Engineer: The target is a C_GCAxxG_C_C family protein from a Synergistaceae bacterium, possibly a single domain of it: MDKYFSEIINAAAEMARFNEAEYHLCSQGTLAALMDAFGIHNPDVLRSSTAFAGGCVRRGNVCGALSGALMFIGLLAGRDDLEMKDQAIRGMGYMDELYTKFEERYGSVICKDIQQKLYGRTFDLTKLEERDTLHEIMVEAPEGCPDVCGQAAKFAAETAIKILDAGHPFANSIVRI

The starting antibody Fv, numbered sequentially along each chain: VH: QVQLVQSGAEVKKPGSSVKVSCKASGGTFSRYIFSWVRQAPGQGLEWMGWILVGPGYTNYAQKFQGRVIITADESSNTAYMELNSLKSEDTAVYYCAKRPYRQYDSSSYASVFEREIWGQGTMVTVSS VL: DIVLTQTPLSLPVSLGDQASISCRSSQSLVDILGNTHLHWYLQKPGQSPKLLIYKVSNRASGVPDRFSGSGSGTDFTLKISRVEAEDLGVYFCSQSELFGSTTFGAGTKLELK

Analyst: Every structure and outcome here is computed rather than measured.

Engineer: The first variant takes heavy-chain glycine 54 to tryptophan, heavy-chain tyrosine 104 to phenylalanine and light-chain leucine 98 to isoleucine. Gly54 grazes target Phe18, Tyr104 rests on target Leu46, and Leu98 has a backbone hydrogen bond to target Tyr4. Could these edits give a tighter hold?

Analyst: No, a far looser predicted hold, so the start remains the current lead. No reliable pose emerges. Tryptophan may crowd a spot suited to glycine, but any of the edits could be responsible.

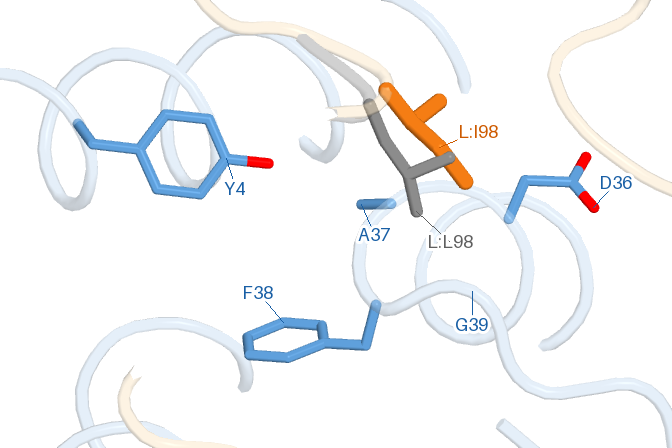
Light-chain leucine 98 to isoleucine, laid onto the earlier pose near target Tyr4 and Asp36 to Gly39, with the old side chain gray, the new orange and target residues blue. In every panel, a dashed line is a polar contact in that particular model; some don't hold up in repeat predictions, and the text doesn't count them.

Engineer: Take heavy-chain proline 55 to phenylalanine and light-chain phenylalanine 99 to isoleucine. Pro55 touches target Glu14, Met15 and Phe18. Phe99 lies against target Ala11, Met15, Asp36 and Ala37, with a backbone hydrogen bond to Tyr4. Harmful or helpful?

Analyst: Very harmful, the predictions suggest, and the complex has no dependable arrangement. Losing proline's rigidity or phenylalanine's broad face could disturb the packing around target Met15.

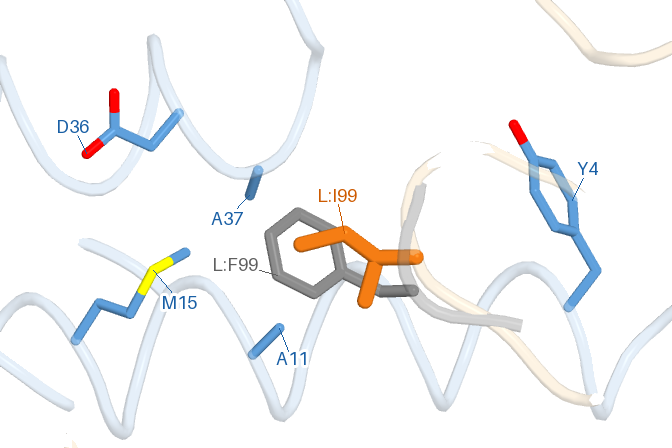
Light-chain phenylalanine 99 to isoleucine, with target Tyr4, Ala11, Met15, Asp36 and Ala37.

Engineer: What about light-chain phenylalanine 99 to arginine, from that same spot, with heavy-chain tyrosine 57 to phenylalanine? Tyr57 hydrogen-bonds to target Asn10 and packs against Asn10, Ala11 and Glu14. Affinity-enhancing or affinity-reducing?

Analyst: Expected to be strongly reducing, again without a trustworthy pose. Arginine probably brings charge into a largely nonpolar patch, while heavy-chain 57 loses its hydrogen-bonding hydroxyl.

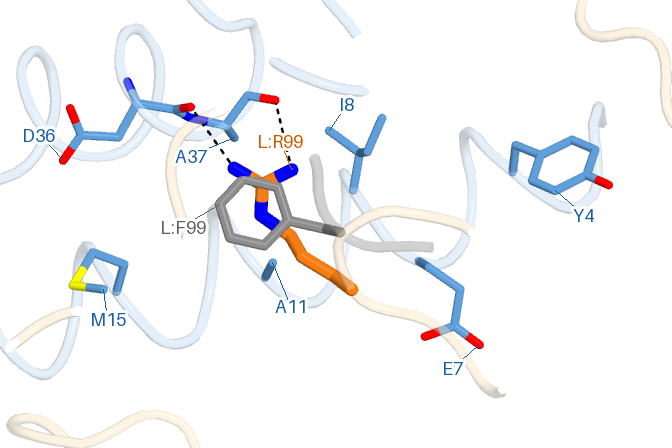
Light-chain phenylalanine 99 to arginine, with target residues including Ala11, Met15, Asp36 and Ala37.

Engineer: Consider heavy-chain serine 106 to valine and light-chain glutamate 97 to phenylalanine. Ser106 just brushes target His41, while Glu97 hydrogen-bonds to target Tyr4 and packs against it. Is this variant predicted to be the better binder?

Analyst: Yes, predicted better, and it becomes the current lead. Val106 has no lasting contact, but Phe97 packs against target Tyr4. Light-chain Asp31 and Ile32 join it there, Ile32 adding a backbone hydrogen bond. Enclosing that aromatic ring plausibly outweighs the hydrogen bonds lost from Glu97 and from heavy-chain Asn59 to target Glu7, though neither edit is isolated.

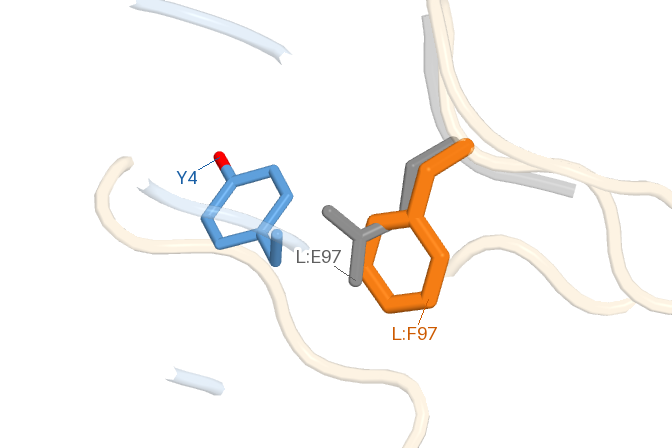
Light-chain glutamate 97 to phenylalanine, beside target Tyr4.

Engineer: Now heavy-chain tyrosine 57 to phenylalanine, heavy-chain valine 106 to leucine and light-chain aspartate 31 to glutamate. Tyr57 lies along target Asn10, Ala11 and Glu14, Val106 has no stable partner, and Asp31 touches target Tyr4. Could these tighten the hold?

Analyst: No, the modelled hold is looser. The edited positions keep their contacts, and heavy-chain Asn59 regains target Glu7, but light-chain Ile32 loses both its packing and its hydrogen bond with target Tyr4. The longer Glu31 may unsettle its neighbor.

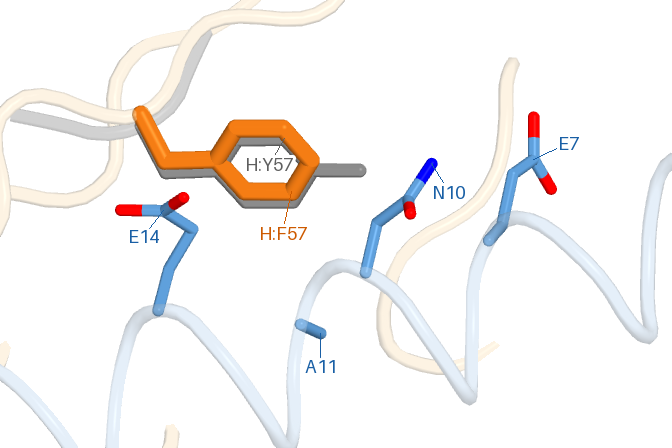
Heavy-chain tyrosine 57 to phenylalanine, with target Glu7, Asn10, Ala11 and Glu14.

Engineer: In the light chain, take phenylalanine 99 to methionine and glycine 100 to serine. Phe99 covers target Ala11, Met15, Asp36 and Ala37, and Gly100 skims target Glu7. Harmful or helpful?

Analyst: Harmful, by prediction. Ser100 gains a hydrogen bond to target Glu7, while Met99 keeps every partner except Asp36. A flexible chain may fill this patch less well than a flat ring, or the loop may need glycine's freedom.

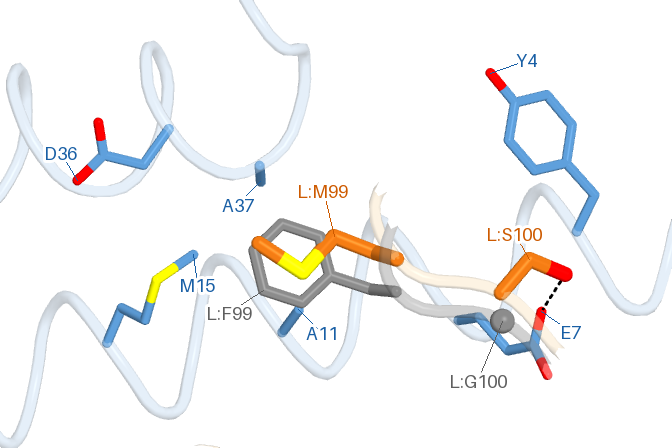
Light-chain phenylalanine 99 to methionine and glycine 100 to serine, with target Glu7, Ala11, Met15, Asp36 and Ala37.

Engineer: In the heavy chain, take serine 30 to arginine and tyrosine 109 to arginine. Ser30 has no regular contact, and Tyr109 leans on target Ile177. Enhancing or reducing for affinity?

Analyst: Expected to be enhancing, so both edits enter the current lead. Arg30 packs against target Phe18 and forms a salt bridge with Glu22, while Arg109 forms one with target Asp44. Long, positive side chains seem to suit these acidic spots, although their separate shares are unknown.

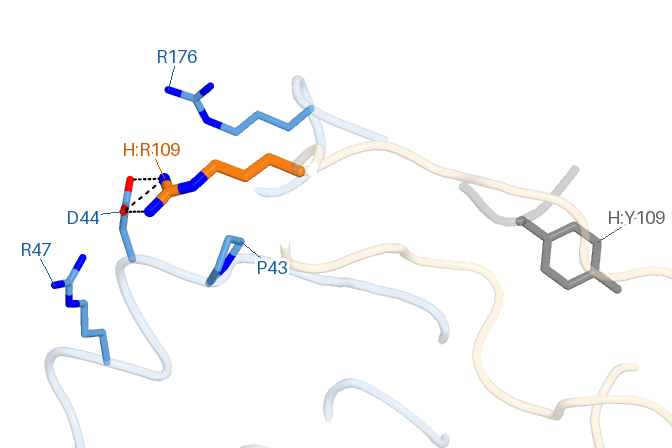
Heavy-chain tyrosine 109 to arginine, the old binder laid onto the new pose, with target Pro43, Asp44, Arg47 and Arg176.

Engineer: Suppose we take heavy-chain tyrosine 104 to isoleucine and light-chain aspartate 31 to valine. Tyr104 now sits against target His41 and Pro43, and Asp31 against target Tyr4. Is that predicted to bind better?

Analyst: No, predicted far worse, and the pose moves. Ile104 reaches only target His41. Val31 still touches target Tyr4, but light-chain Ile32 lets go of it, and heavy-chain Arg30 leaves target Phe18. The shorter, branched replacements may weaken two separate anchors.

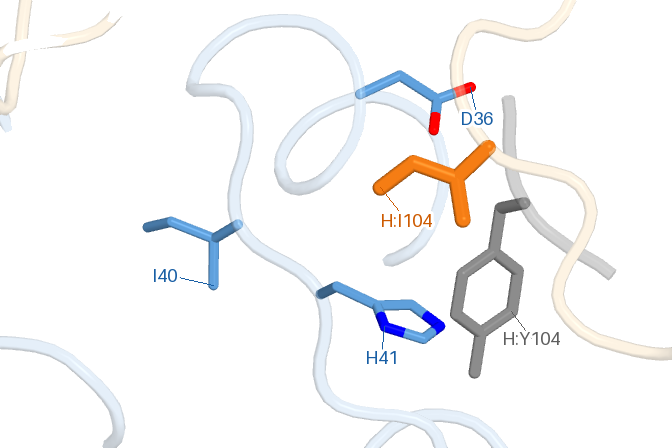
Heavy-chain tyrosine 104 to isoleucine, the old binder laid onto the new pose, with target Asp36, Ile40 and His41.

Engineer: Could heavy-chain serine 111 to histidine, with light-chain phenylalanine 97 to tyrosine, give a tighter hold? Ser111 touches target Ile177, and Phe97 touches target Tyr4.

Analyst: No, a looser hold is predicted. Both new residues keep the same partners, so the contacts don't explain the drop.

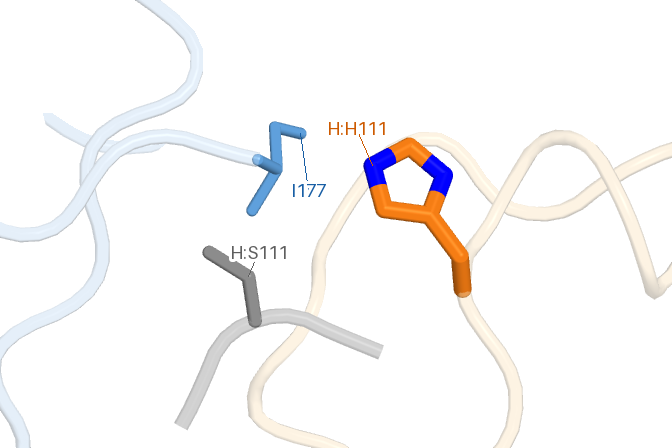
Heavy-chain serine 111 to histidine, the old binder laid onto the new pose, beside target Ile177.

Engineer: Take heavy-chain tyrosine 101 to glutamate and light-chain glycine 100 to leucine. Tyr101 packs against target Met15 and Asp36, while Gly100 is at the edge of contact with target Glu7. Harmful or helpful?

Analyst: Severely harmful in the model, which settles on no convincing pose. Glutamate would put a negative charge near target Asp36, and leucine may strain a loop that prefers glycine. Either could be the cause.

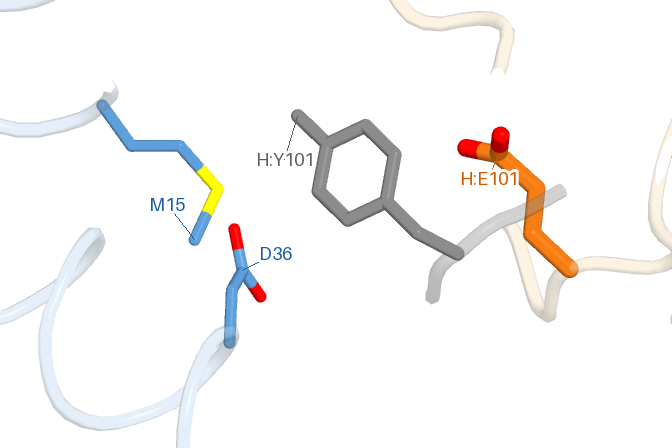
Heavy-chain tyrosine 101 to glutamate, laid onto the earlier pose, with target Met15 and Asp36.

Engineer: Consider heavy-chain isoleucine 33 to methionine, heavy-chain valine 112 to isoleucine and light-chain isoleucine 32 to leucine. Neither heavy-chain residue consistently meets the target. Ile32 packs against target Tyr4, Phe5, Ile161, Leu164 and Asp165, with its backbone bonded to Tyr4. Affinity-enhancing or affinity-reducing?

Analyst: Expected to be enhancing, and all three edits join the current lead. Contacts at the edited positions are unchanged. Heavy-chain Gln103 gains a backbone hydrogen bond to target Asp36 and packing against Gly39, while heavy-chain Tyr101 loses target Asp36 and Tyr104 loses target His41. Leucine may fit its largely hydrophobic site better, but the contacts leave the reason open.

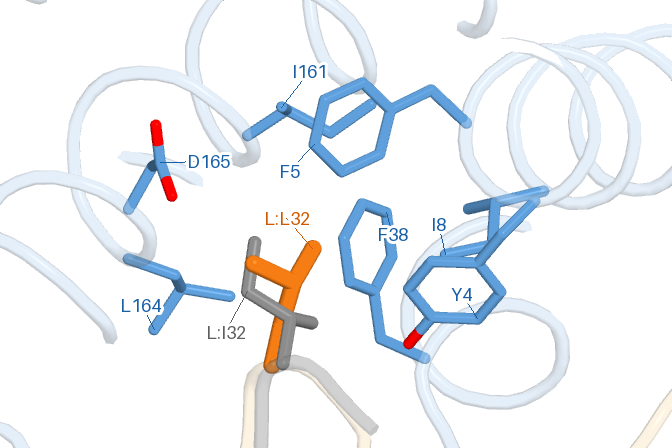
Light-chain isoleucine 32 to leucine, with target residues including Tyr4, Phe5, Ile161, Leu164 and Asp165.

Engineer: In the heavy chain, take arginine 30 to valine and tyrosine 57 to arginine. Arg30 has its salt bridge with target Glu22, and Tyr57 rests on target Asn10 and Glu14. Is this the better predicted binder?

Analyst: No, predicted worse. Val30 touches target Phe18 but cannot pair with Glu22. Arg57 keeps the old partners and adds a salt bridge with target Glu14, and heavy-chain Arg31 hydrogen-bonds to target Tyr23. Those gains apparently don't repay the loss of the original bridge or the aromatic ring.

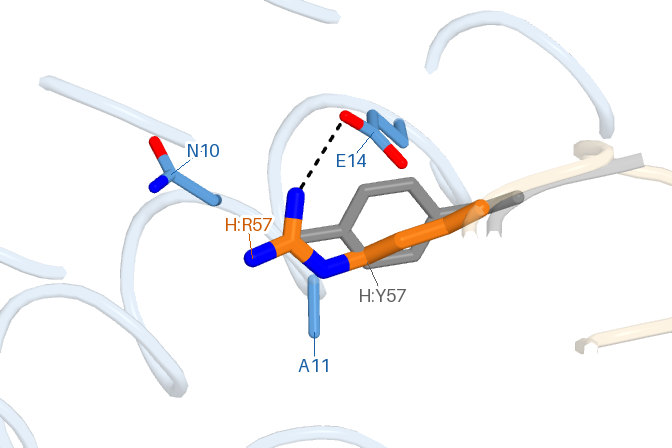
Heavy-chain tyrosine 57 to arginine, with target Asn10, Ala11 and Glu14.

Engineer: Could heavy-chain glycine 56 to arginine and aspartate 105 to tyrosine tighten the hold? Neither old residue stays in touch with the target.

Analyst: Yes, a tighter predicted hold, making this the current lead. Neither new residue makes a persistent contact either. Heavy-chain Tyr104 regains target His41, and light-chain Asn35 hydrogen-bonds to the backbone of target Ile177. Heavy-chain Gln103 gives up its recent gains, and light-chain Phe99 loses target Asp36. The benefit is probably indirect, perhaps through loop shape or a more positive charge.

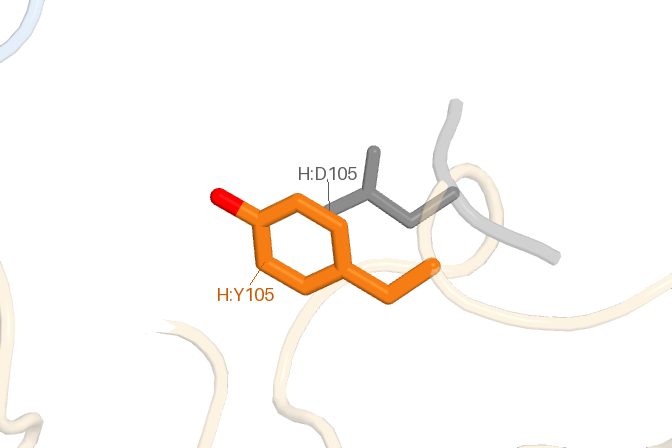
Heavy-chain aspartate 105 to tyrosine, with no target residue near enough to draw.

Engineer: In the light chain, take phenylalanine 97 to isoleucine and phenylalanine 99 to arginine. Phe97 meets target Tyr4, and Phe99 covers target Ala11, Met15 and Ala37. Harmful or helpful?

Analyst: Very harmful, as computed. Ile97 still touches target Tyr4. Arg99 keeps target Ala37 and hydrogen-bonds to the backbone of Asp36, but abandons Ala11 and Met15. Heavy-chain contacts rearrange too, with Arg30 losing its salt bridge and Leu52 leaving target Met15. This again suggests that the patch prefers a nonpolar ring.

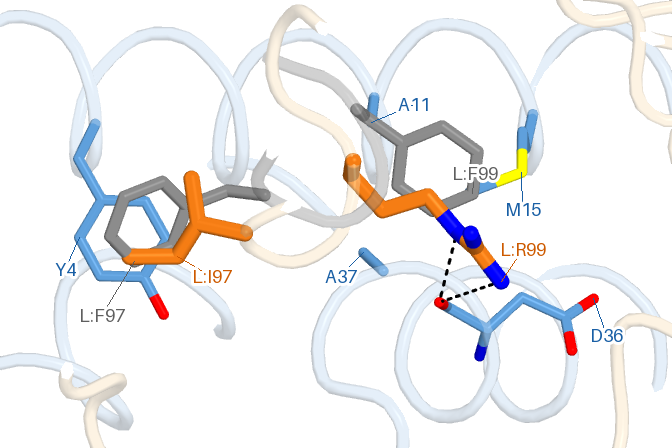
Light-chain phenylalanine 97 to isoleucine and phenylalanine 99 to arginine, with target Tyr4, Ala11, Met15, Asp36 and Ala37.

Engineer: What of heavy-chain arginine 30 to lysine and glycine 54 to arginine? Arg30 packs and pairs with target Glu22 and hydrogen-bonds to Tyr23, while Gly54 grazes target Phe18. Enhancing or reducing?

Analyst: Expected to reduce affinity. Lys30 keeps no steady contact. Arg54 takes over the bridge to target Glu22 and packs against it and Phe18, but heavy-chain Tyr101 loses target Met15. Positive charge alone seems insufficient, and arginine's reach and branched tip may matter at heavy-chain 30.

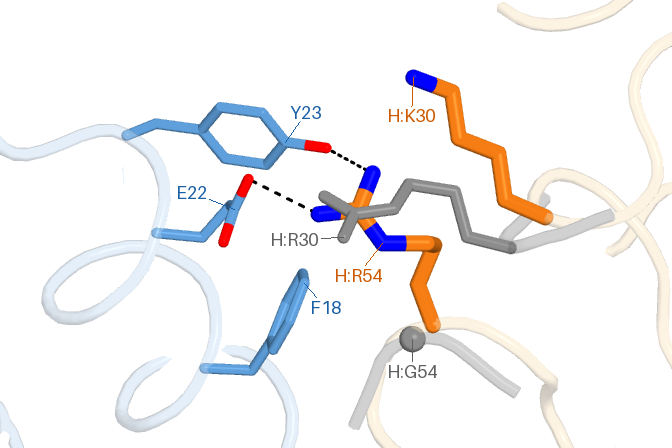
Heavy-chain arginine 30 to lysine and glycine 54 to arginine, with target Phe18, Glu22 and Tyr23.

Engineer: Take heavy-chain proline 55 to glutamate and light-chain glycine 100 to arginine. Pro55 rests on target Phe18, and Gly100 only skims target Glu7. Is this variant predicted to bind better?

Analyst: No, predicted far worse, with a displaced pose. Glu55 still touches target Phe18, and Arg100 gains packing against target Tyr4 and a salt bridge with Glu7. However, heavy-chain Leu52 loses target Met15, and heavy-chain Tyr57 loses target Asn10 and Ala11. Proline and glycine may set loop shapes that new contacts cannot replace.

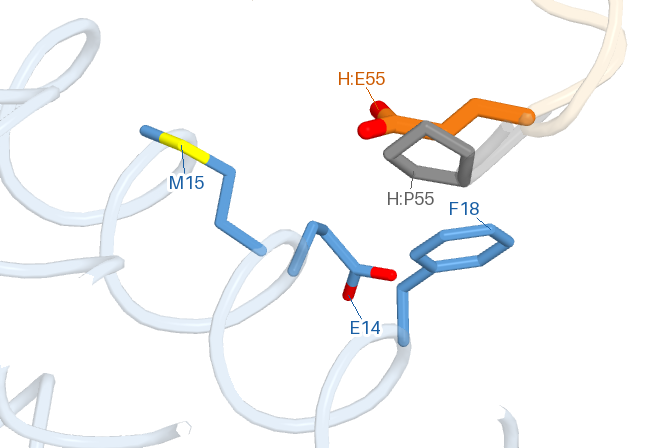
Heavy-chain proline 55 to glutamate, with target Glu14, Met15 and Phe18.

Engineer: Which design comes out best overall?

Analyst: The current lead, from the thirteenth variant, is predicted to bind far better than the start, with a confidently modelled interface. It carries heavy-chain Arg30, Met33, Arg56, Tyr105, Val106, Arg109 and Ile112, plus light-chain Leu32 and Phe97. Its sequence is: VH: QVQLVQSGAEVKKPGSSVKVSCKASGGTFRRYMFSWVRQAPGQGLEWMGWILVGPRYTNYAQKFQGRVIITADESSNTAYMELNSLKSEDTAVYYCAKRPYRQYYVSSRASIFEREIWGQGTMVTVSS VL: DIVLTQTPLSLPVSLGDQASISCRSSQSLVDLLGNTHLHWYLQKPGQSPKLLIYKVSNRASGVPDRFSGSGSGTDFTLKISRVEAEDLGVYFCSQSFLFGSTTFGAGTKLELK

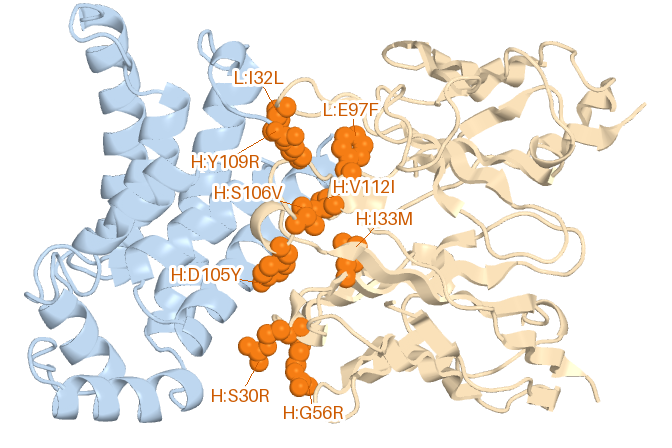
The whole final complex, with the target pale blue, the binder pale orange and side chains that differ from the start as orange spheres.

Engineer: So what does this target want from a binder?

Analyst: The predictions favor close, mostly nonpolar packing. Target Tyr4 is enclosed by light-chain Phe97, Asp31 and Leu32, whose hydrophobic side chain also reaches target Phe5, Ile161 and Leu164. Target Ala11 and Met15 suit phenylalanine at light-chain 99, supported by heavy-chain Leu52, Tyr57 and Tyr101. Heavy-chain Tyr104 lays another ring across target His41, Pro43 and Leu46.

Around that packing, they favor arginine at heavy-chain 30 and 102 to pair with target Glu22 and Asp36. Light-chain Leu33, Asn35 and Lys55 add hydrogen bonds at the target's C-terminal end.

They disfavor trading the aromatic rings for charged or smaller side chains, and replacing heavy-chain Gly54, heavy-chain Pro55 or light-chain Gly100. A new salt bridge seems a poor exchange for established packing. Because every variant combines edits, these preferences remain inferences.